Fitting a minibinder to the helix and sheet edge of TolA

This site on TolA, from an unclassified Thiocapsa, poses a mixed chemical problem. A helical surface carrying serines, acids, arginines and hydrophobic side chains lies beside a β-strand, so a binder must cover greasy patches without leaving nearby polar groups buried and unpaired. The starting point is a 75-residue minibinder.

Target sequence: MAEIEERRLVEELAQESIEQEARRLAEEDAQRRLAAEEAQRTREDDMLSSLASEQLAREADRYVPVIRDKVRQFWVRPPATGRDLATVVSVRLIPGGDVVPNSVRVVQSSGNTAFDQSVVAAINQASPLPVPSGPVFERFREFNFTFRP

Starting binder: MSFDFKRFKLVAPNGSEVELNPENYKLEIDENGDVTELVVGVDDIEIHLPFPGYTAEAEYDEDEDTLTVYVRKKQ

Predicted starting complex, target first:
Amino acid sequence: MAEIEERRLVEELAQESIEQEARRLAEEDAQRRLAAEEAQRTREDDMLSSLASEQLAREADRYVPVIRDKVRQFWVRPPATGRDLATVVSVRLIPGGDVVPNSVRVVQSSGNTAFDQSVVAAINQASPLPVPSGPVFERFREFNFTFRP
Amino acid sequence: MSFDFKRFKLVAPNGSEVELNPENYKLEIDENGDVTELVVGVDDIEIHLPFPGYTAEAEYDEDEDTLTVYVRKKQ
């Protein structure tokens, strides 16, 4: 009786020690993996931010004037349009520059509904808009567009 | 008063620089120092490119008449 209970107790303590050590090692391994993932994510974010800043400036210099010219090419001035108007519209694109159907909406009206709608129509008709490819496109995927007559 | 400066530089988090034409580029920063948009203007249009997740600090160099904006990832 006493010898059997002593042996069982020793086995239980050994099993608890093994389980505690396994749990500790798993926790240490999980901590290491989390730290490595955070470090990798930080390095990737820094590189992407730097790349996007330099490339964004170059691509914006290249594409924004062409976007402006294309949208104005399709813009039909409504009757009695004053010159102190500005409308802001939201625009969403897919890669390659196609305007997402029904995505162009006025987010800040000029106070002249006909003018606002003429800008929406021009943007839809100018589809596809010339935009960069690759990661820089993500900066052009959804943007606000201010237009003045 | 105009804050006229000849040169506008944007410094990325890794220290790399890009020079932007101040007549065409603005970086919009809210009252907390958080960057909201890069605004690119050509004549009668502006394109407001969302630029979330960053803060910015500006330095002006009187000798070079240069505004430098340091962009950092928001923690």

Every structure here, like every gain, loss or tie, is computed rather than measured.

Problem: In round 1, what do Ala12→Lys in the binder's first strand and Asp44→Glu in a loop do?

Solution: The pair ranks far worse and is dropped. Originally, Ala12 rests against target Ser50, and Asp44 forms salt bridges with target Arg68 and Arg72. The variant cannot be placed reliably, so contacts cannot explain the loss.

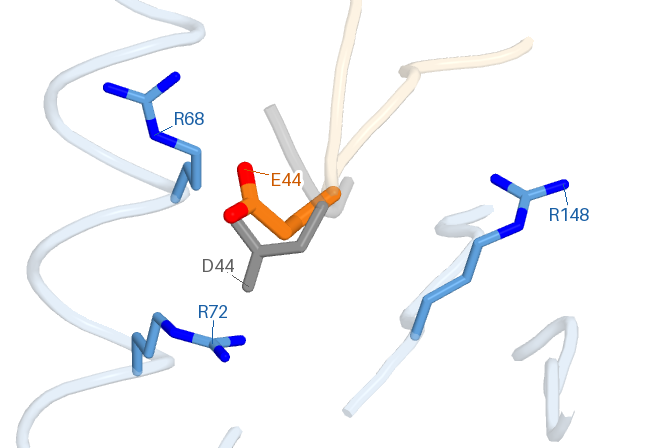
Asp44→Glu near target Arg68, Arg72 and Arg148, with the old side chain gray, the new one orange and target residues blue. The close-ups each come from a single predicted structure, whose polar contacts are dashed; only those that persist from model to model count as bonds in the text.

Problem: How does the starting binder respond to Ala12→Leu, Tyr25→His and Ile45→Asp, all in strands?

Solution: Predicted affinity increases, making this the best design so far. Leu12 reaches target Glu54 as well as Ser50, and His25 keeps a hydrogen bond to target Asp61. Binder Asp45 preserves the isoleucine's packing against target Arg68, Phe145 and Phe147, adding a salt bridge to Arg72 and a hydrogen bond to the Arg148 backbone. An acid plausibly suits this arginine-rich corner, though the three mutations share the credit.

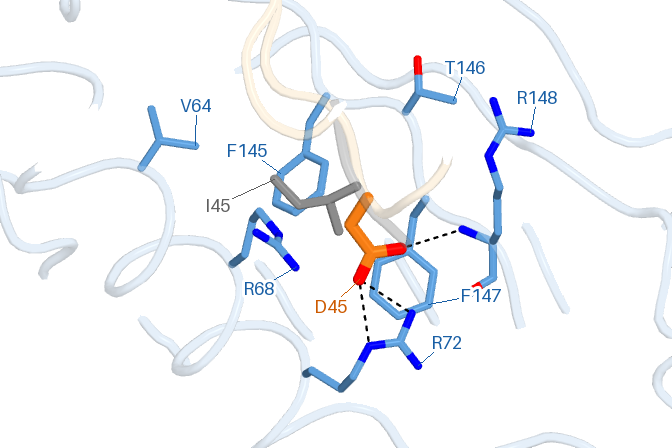
Ile45→Asp among target Arg68, Arg72, Phe145, Phe147 and Arg148.

Problem: What about Phe51→Met in a loop, with Val71→Gln in the last strand?

Solution: The calculation strongly disfavors them. Phe51 spans target Ser53, Leu56 and Arg139, whereas methionine keeps only Leu56. Neither residue at binder position 71 makes a lasting contact. Losing the ring's broad surface may contribute.

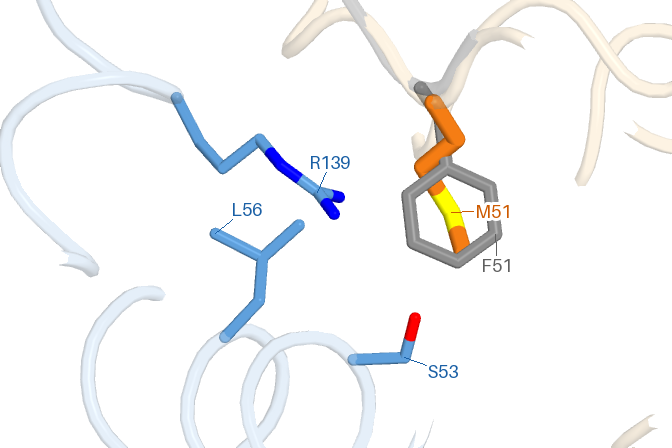
Phe51→Met beside target Ser53, Leu56 and Arg139.

Problem: How do Leu12→Ser, Val18→Ala and Phe51→Leu fare together?

Solution: They come out far behind in the prediction. Ser12 gives up packing against target Ser50 and Glu54, and Leu51 only grazes target Arg139, although Ala18 still meets target Glu54. All three side chains shrink, probably leaving the helix less well covered.

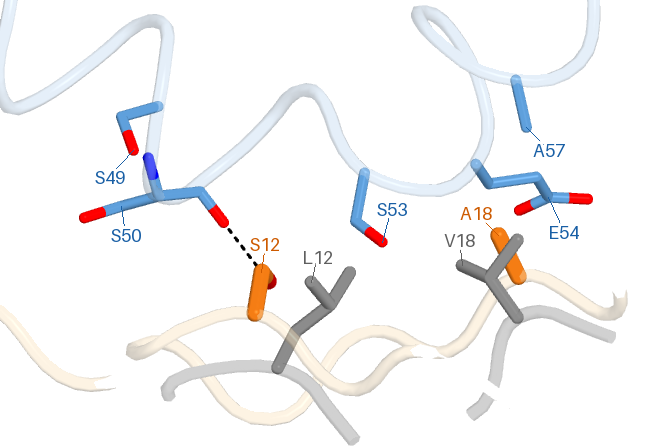
Leu12→Ser and Val18→Ala near target Ser50, Ser53 and Glu54.

Problem: What happens when the loop mutation Asn14→Asp accompanies Val71→Gln?

Solution: Predicted affinity decreases sharply. Asn14 hydrogen-bonds to target Ser50, but aspartate hardly reaches it, and Gln71 again finds no stable partner. A negative charge may be unwelcome near target Asp46.

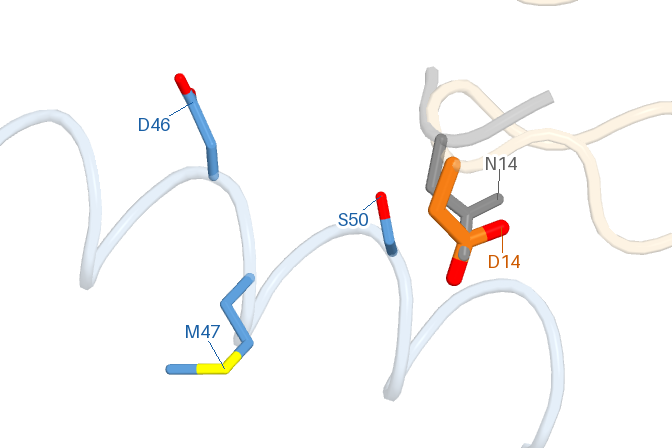
Asn14→Asp beside target Asp46, Met47 and Ser50.

Problem: In round 6, what comes of Leu38→Phe in the fourth strand, paired with Phe51→Met?

Solution: This ranks better, and both mutations are carried forward. Leu38 only brushes target Leu56, Ala57 and Ala60, while phenylalanine packs against them, plausibly because the small alanines leave room for a ring. Met51 again keeps just target Leu56. It also appears in the losing round 3, so its companion mutation seems to matter.

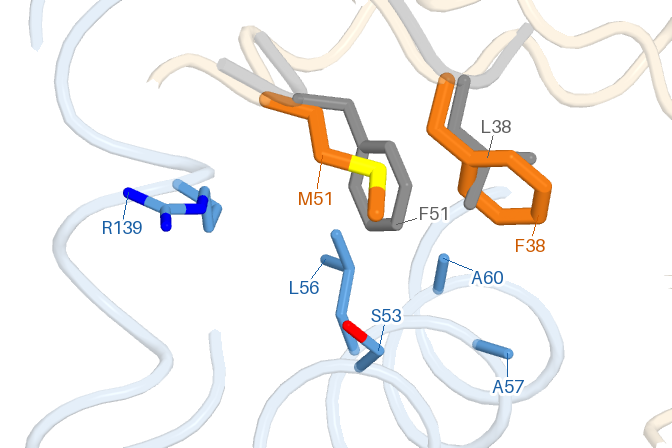
Leu38→Phe and Phe51→Met with target Leu56, Ala57, Ala60 and Arg139.

Problem: Where do Pro13→Leu, Ser16→Asp and Asp44→Ser leave the design?

Solution: It ranks far worse. In the second strand, Ser16 hydrogen-bonds to target Glu54, and aspartate puts a like charge there instead, a likely source of repulsion. Leu13 trades the proline's contact with target Asp46 for Ser49, while Ser44 retains the backbone hydrogen bond to target Arg148.

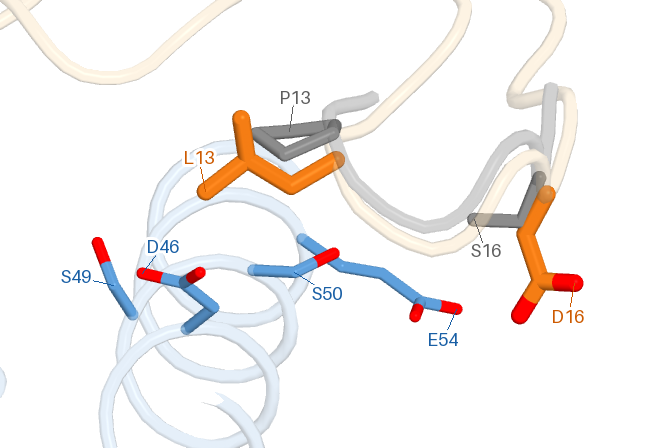
Pro13→Leu and Ser16→Asp near target Asp46, Ser49, Ser50 and Glu54.

Problem: How does the fourth strand take Phe38→Trp and Gly41→Ala?

Solution: The variant is heavily disfavored by the calculation, with no dependable binding arrangement. Tryptophan might overfill the phenylalanine's place against target Leu56, Ala57 and Ala60. Alternatively, Gly41, which just skims target Arg68, might permit a backbone shape that alanine resists.

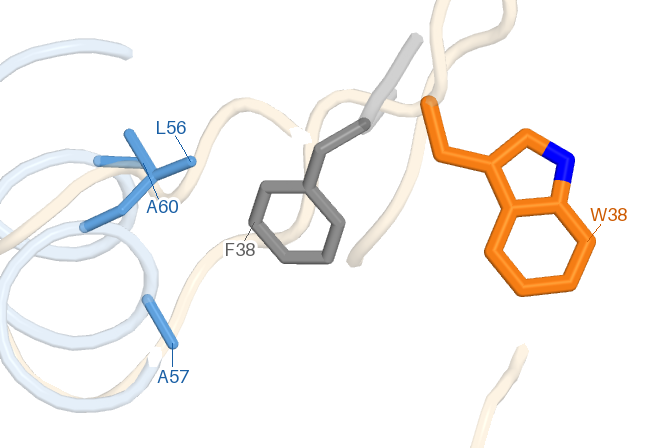
Phe38→Trp, laid onto the earlier design's pose, with target Leu56, Ala57 and Ala60.

Problem: What follows from Pro13→Tyr and Pro50→Glu?

Solution: Predicted affinity decreases greatly, and no convincing complex emerges. Pro13 normally lies against target Asp46 and Ser50, and Pro50 against target Glu142 and Phe143. Losing proline's rigidity or placing an acid near target Glu142 could hurt, but both ideas are conjecture.

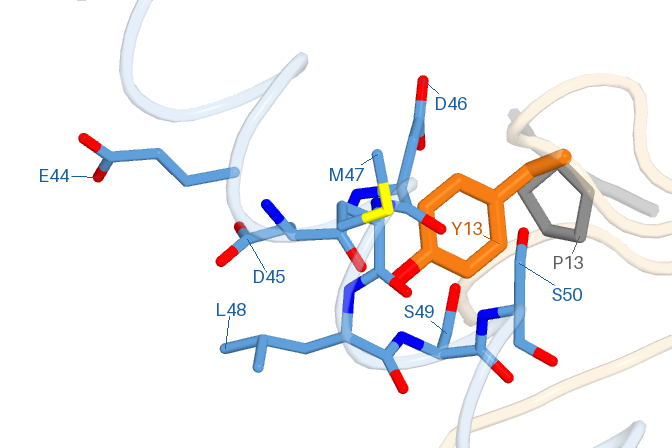
Pro13→Tyr, overlaid on the earlier design's pose, near target Asp46, Ser49 and Ser50.

Problem: How do the strand mutations Leu12→Trp and His48→Asn compare with the best design so far?

Solution: They rank worse. Trp12 adds contact with target Ala57 and a hydrogen bond to Glu54. However, Asn48 keeps only the backbone pairing with target Asn144, losing histidine's packing there and its hydrogen bond to Thr146. Binder Phe38 also loses target Leu56. These losses may outweigh the additions.

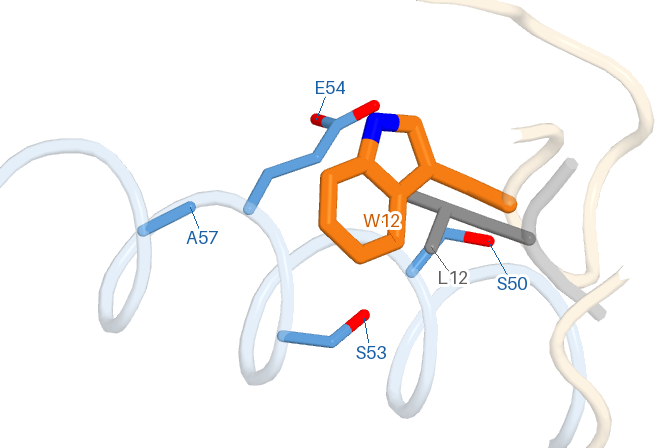
Leu12→Trp with target Ser50, Ser53, Glu54 and Ala57.

Problem: In round 11, what do Asn14→Gln and Phe38→Tyr do?

Solution: The prediction is about level, so neither is adopted. Tyr38 covers target Leu56, Ala57 and Ala60 as phenylalanine does, suggesting that either ring fits. Gln14 loses the side-chain hydrogen bond to target Ser50, but keeps the backbone one and touches target Met47.

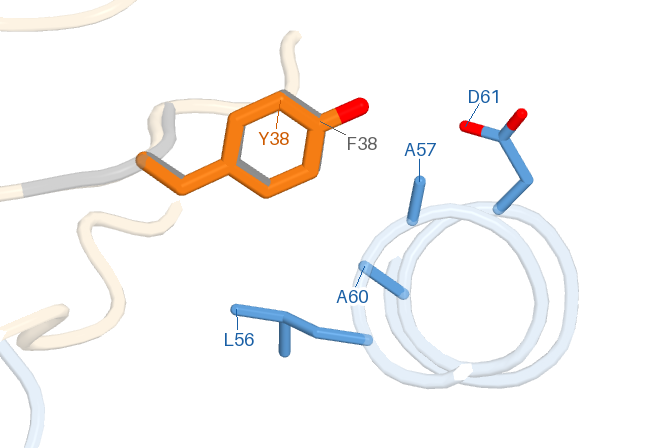
Phe38→Tyr beside target Leu56, Ala57, Ala60 and Asp61.

Problem: What about Gly41→Asp with Leu49→Tyr in the fifth strand?

Solution: The pair falls far behind in the prediction, and the binder's placement becomes uncertain. Leu49 sits among target Ala60, Phe140 and Phe143, a hydrophobic niche that may be too tight for tyrosine. Replacing the glycine could equally be responsible.

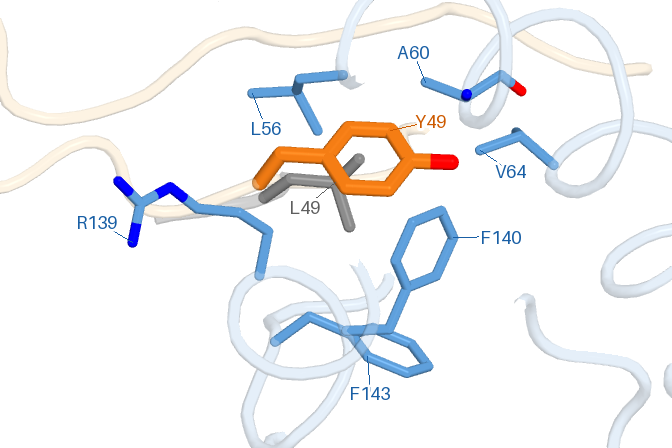
Leu49→Tyr, laid onto the earlier design's pose, among target Ala60, Phe140 and Phe143.

Problem: How do Val40→Ala, Gly41→Leu and Ile47→Tyr fare in the fourth and fifth strands?

Solution: They rank far worse, with no trustworthy model of the complex. Val40 and Ile47 both contact target Val64, and the isoleucine also meets target Ile67, Arg68, Phe143 and Phe145. Shrinking one and enlarging the other may spoil that fit, though the glycine change again clouds the cause.

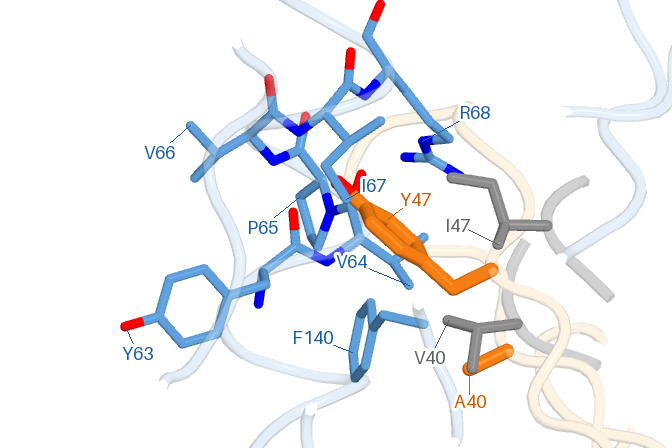
Ile47→Tyr and Val40→Ala, overlaid on the earlier design's pose, near target Val64, Ile67 and Phe140.

Problem: What is the effect of Val40→Asn and Glu46→Ala in those same strands?

Solution: The calculation disfavors them by a wide margin. Asn40 still touches target Val64 and gains a hydrogen bond to Asp61, while Ala46 preserves backbone pairing with target Thr146. A polar amide may sit poorly against valine, and hydrogen bonds from binder Ser16, Asp44 and Tyr54 disappear, but the local contacts offer no clear explanation.

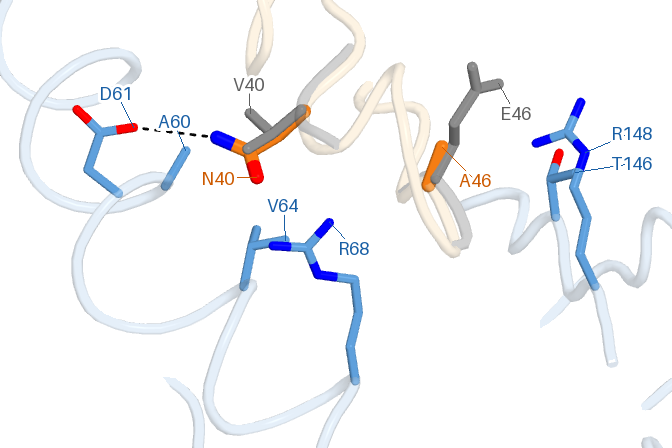
Val40→Asn and Glu46→Ala with target Asp61, Val64 and Thr146.

Problem: What happens with Ile47→Met and Val71→Gln?

Solution: The pair comes out ahead in the prediction and is kept. Binder Met47 retains target Val64, Ile67, Phe143 and Phe145 and exchanges Arg68 for Phe140, suggesting that a flexible chain suits this hydrophobic groove. Gln71 now hydrogen-bonds to target Ser53, unlike in rounds 3 and 5, and binder Asp43 gains a salt bridge to target Arg68. Either mutation, or both, could account for the gain.

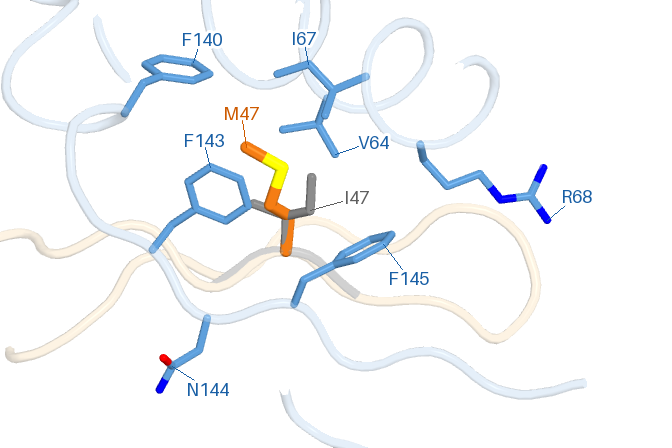
Ile47→Met among target Val64, Ile67, Phe140, Phe143 and Phe145.

Problem: How do Leu10→Ala and Lys73→Glu, in the first and last strands, affect the design?

Solution: Predicted affinity decreases, and both are dropped. Ala10 loses a faint contact with target Ser53. Lys73 lies against target Asp45 and Ser49, whereas glutamate holds no lasting contact, perhaps because this acidic stretch repels it.

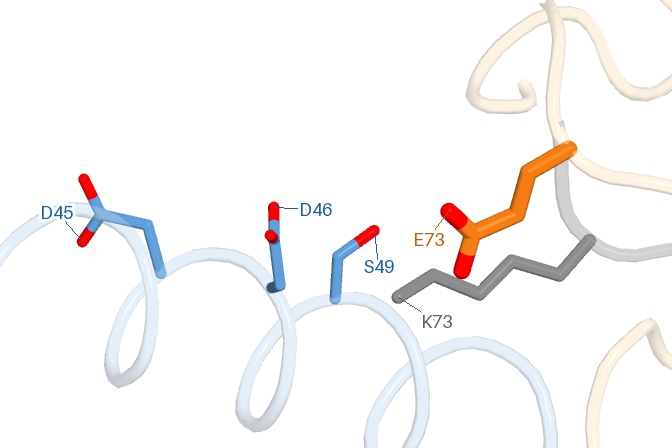
Lys73→Glu near target Asp45, Asp46 and Ser49.

The best design overall comes from round 15 and carries Ala12→Leu, Tyr25→His, Leu38→Phe, Ile45→Asp, Ile47→Met, Phe51→Met and Val71→Gln. It ranks far better than the start, with a confidently predicted interface.

Final binder: MSFDFKRFKLVLPNGSEVELNPENHKLEIDENGDVTEFVVGVDDDEMHLPMPGYTAEAEYDEDEDTLTVYQRKKQ

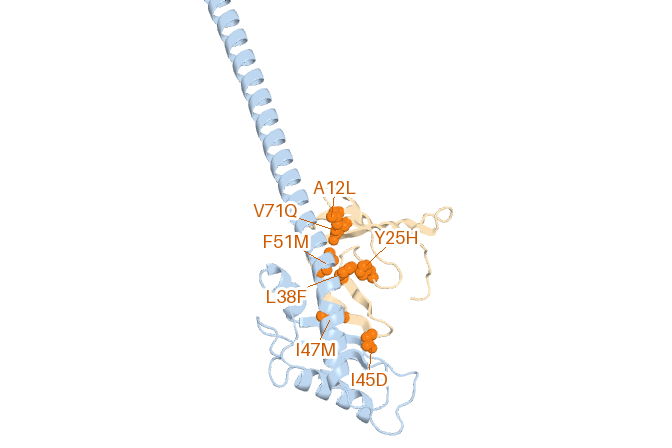
The final complex, with the target pale blue, the binder pale orange and side chains that differ from the start as orange spheres.

The predictions favor a binder that pairs its backbone, at positions 46 and 48, with target Thr146 and Asn144. Alongside, hydrophobic Val40, Met47 and Leu49 cover the groove around target Val64, Phe140 and Phe143, while acids at binder positions 43 and 45 meet target Arg68 and Arg72. Along the helix, they favor phenylalanine or tyrosine at binder position 38 over target Leu56, Ala57 and Ala60, leucine at binder position 12, and neutral hydrogen-bonding groups, such as Asn14 and Gln71, facing the target's serines.

The warnings are more tentative, because every mutation comes with a companion. The calculation disfavors variants that put acids at binder positions 14, 16 or 73 near the helix's own acids, shrink several packing side chains together, or place tryptophan at 38 or tyrosine at 47 or 49. It likewise disfavors every variant that replaces the binder's Pro13, Val40, Gly41, Asp44, His48 or Pro50.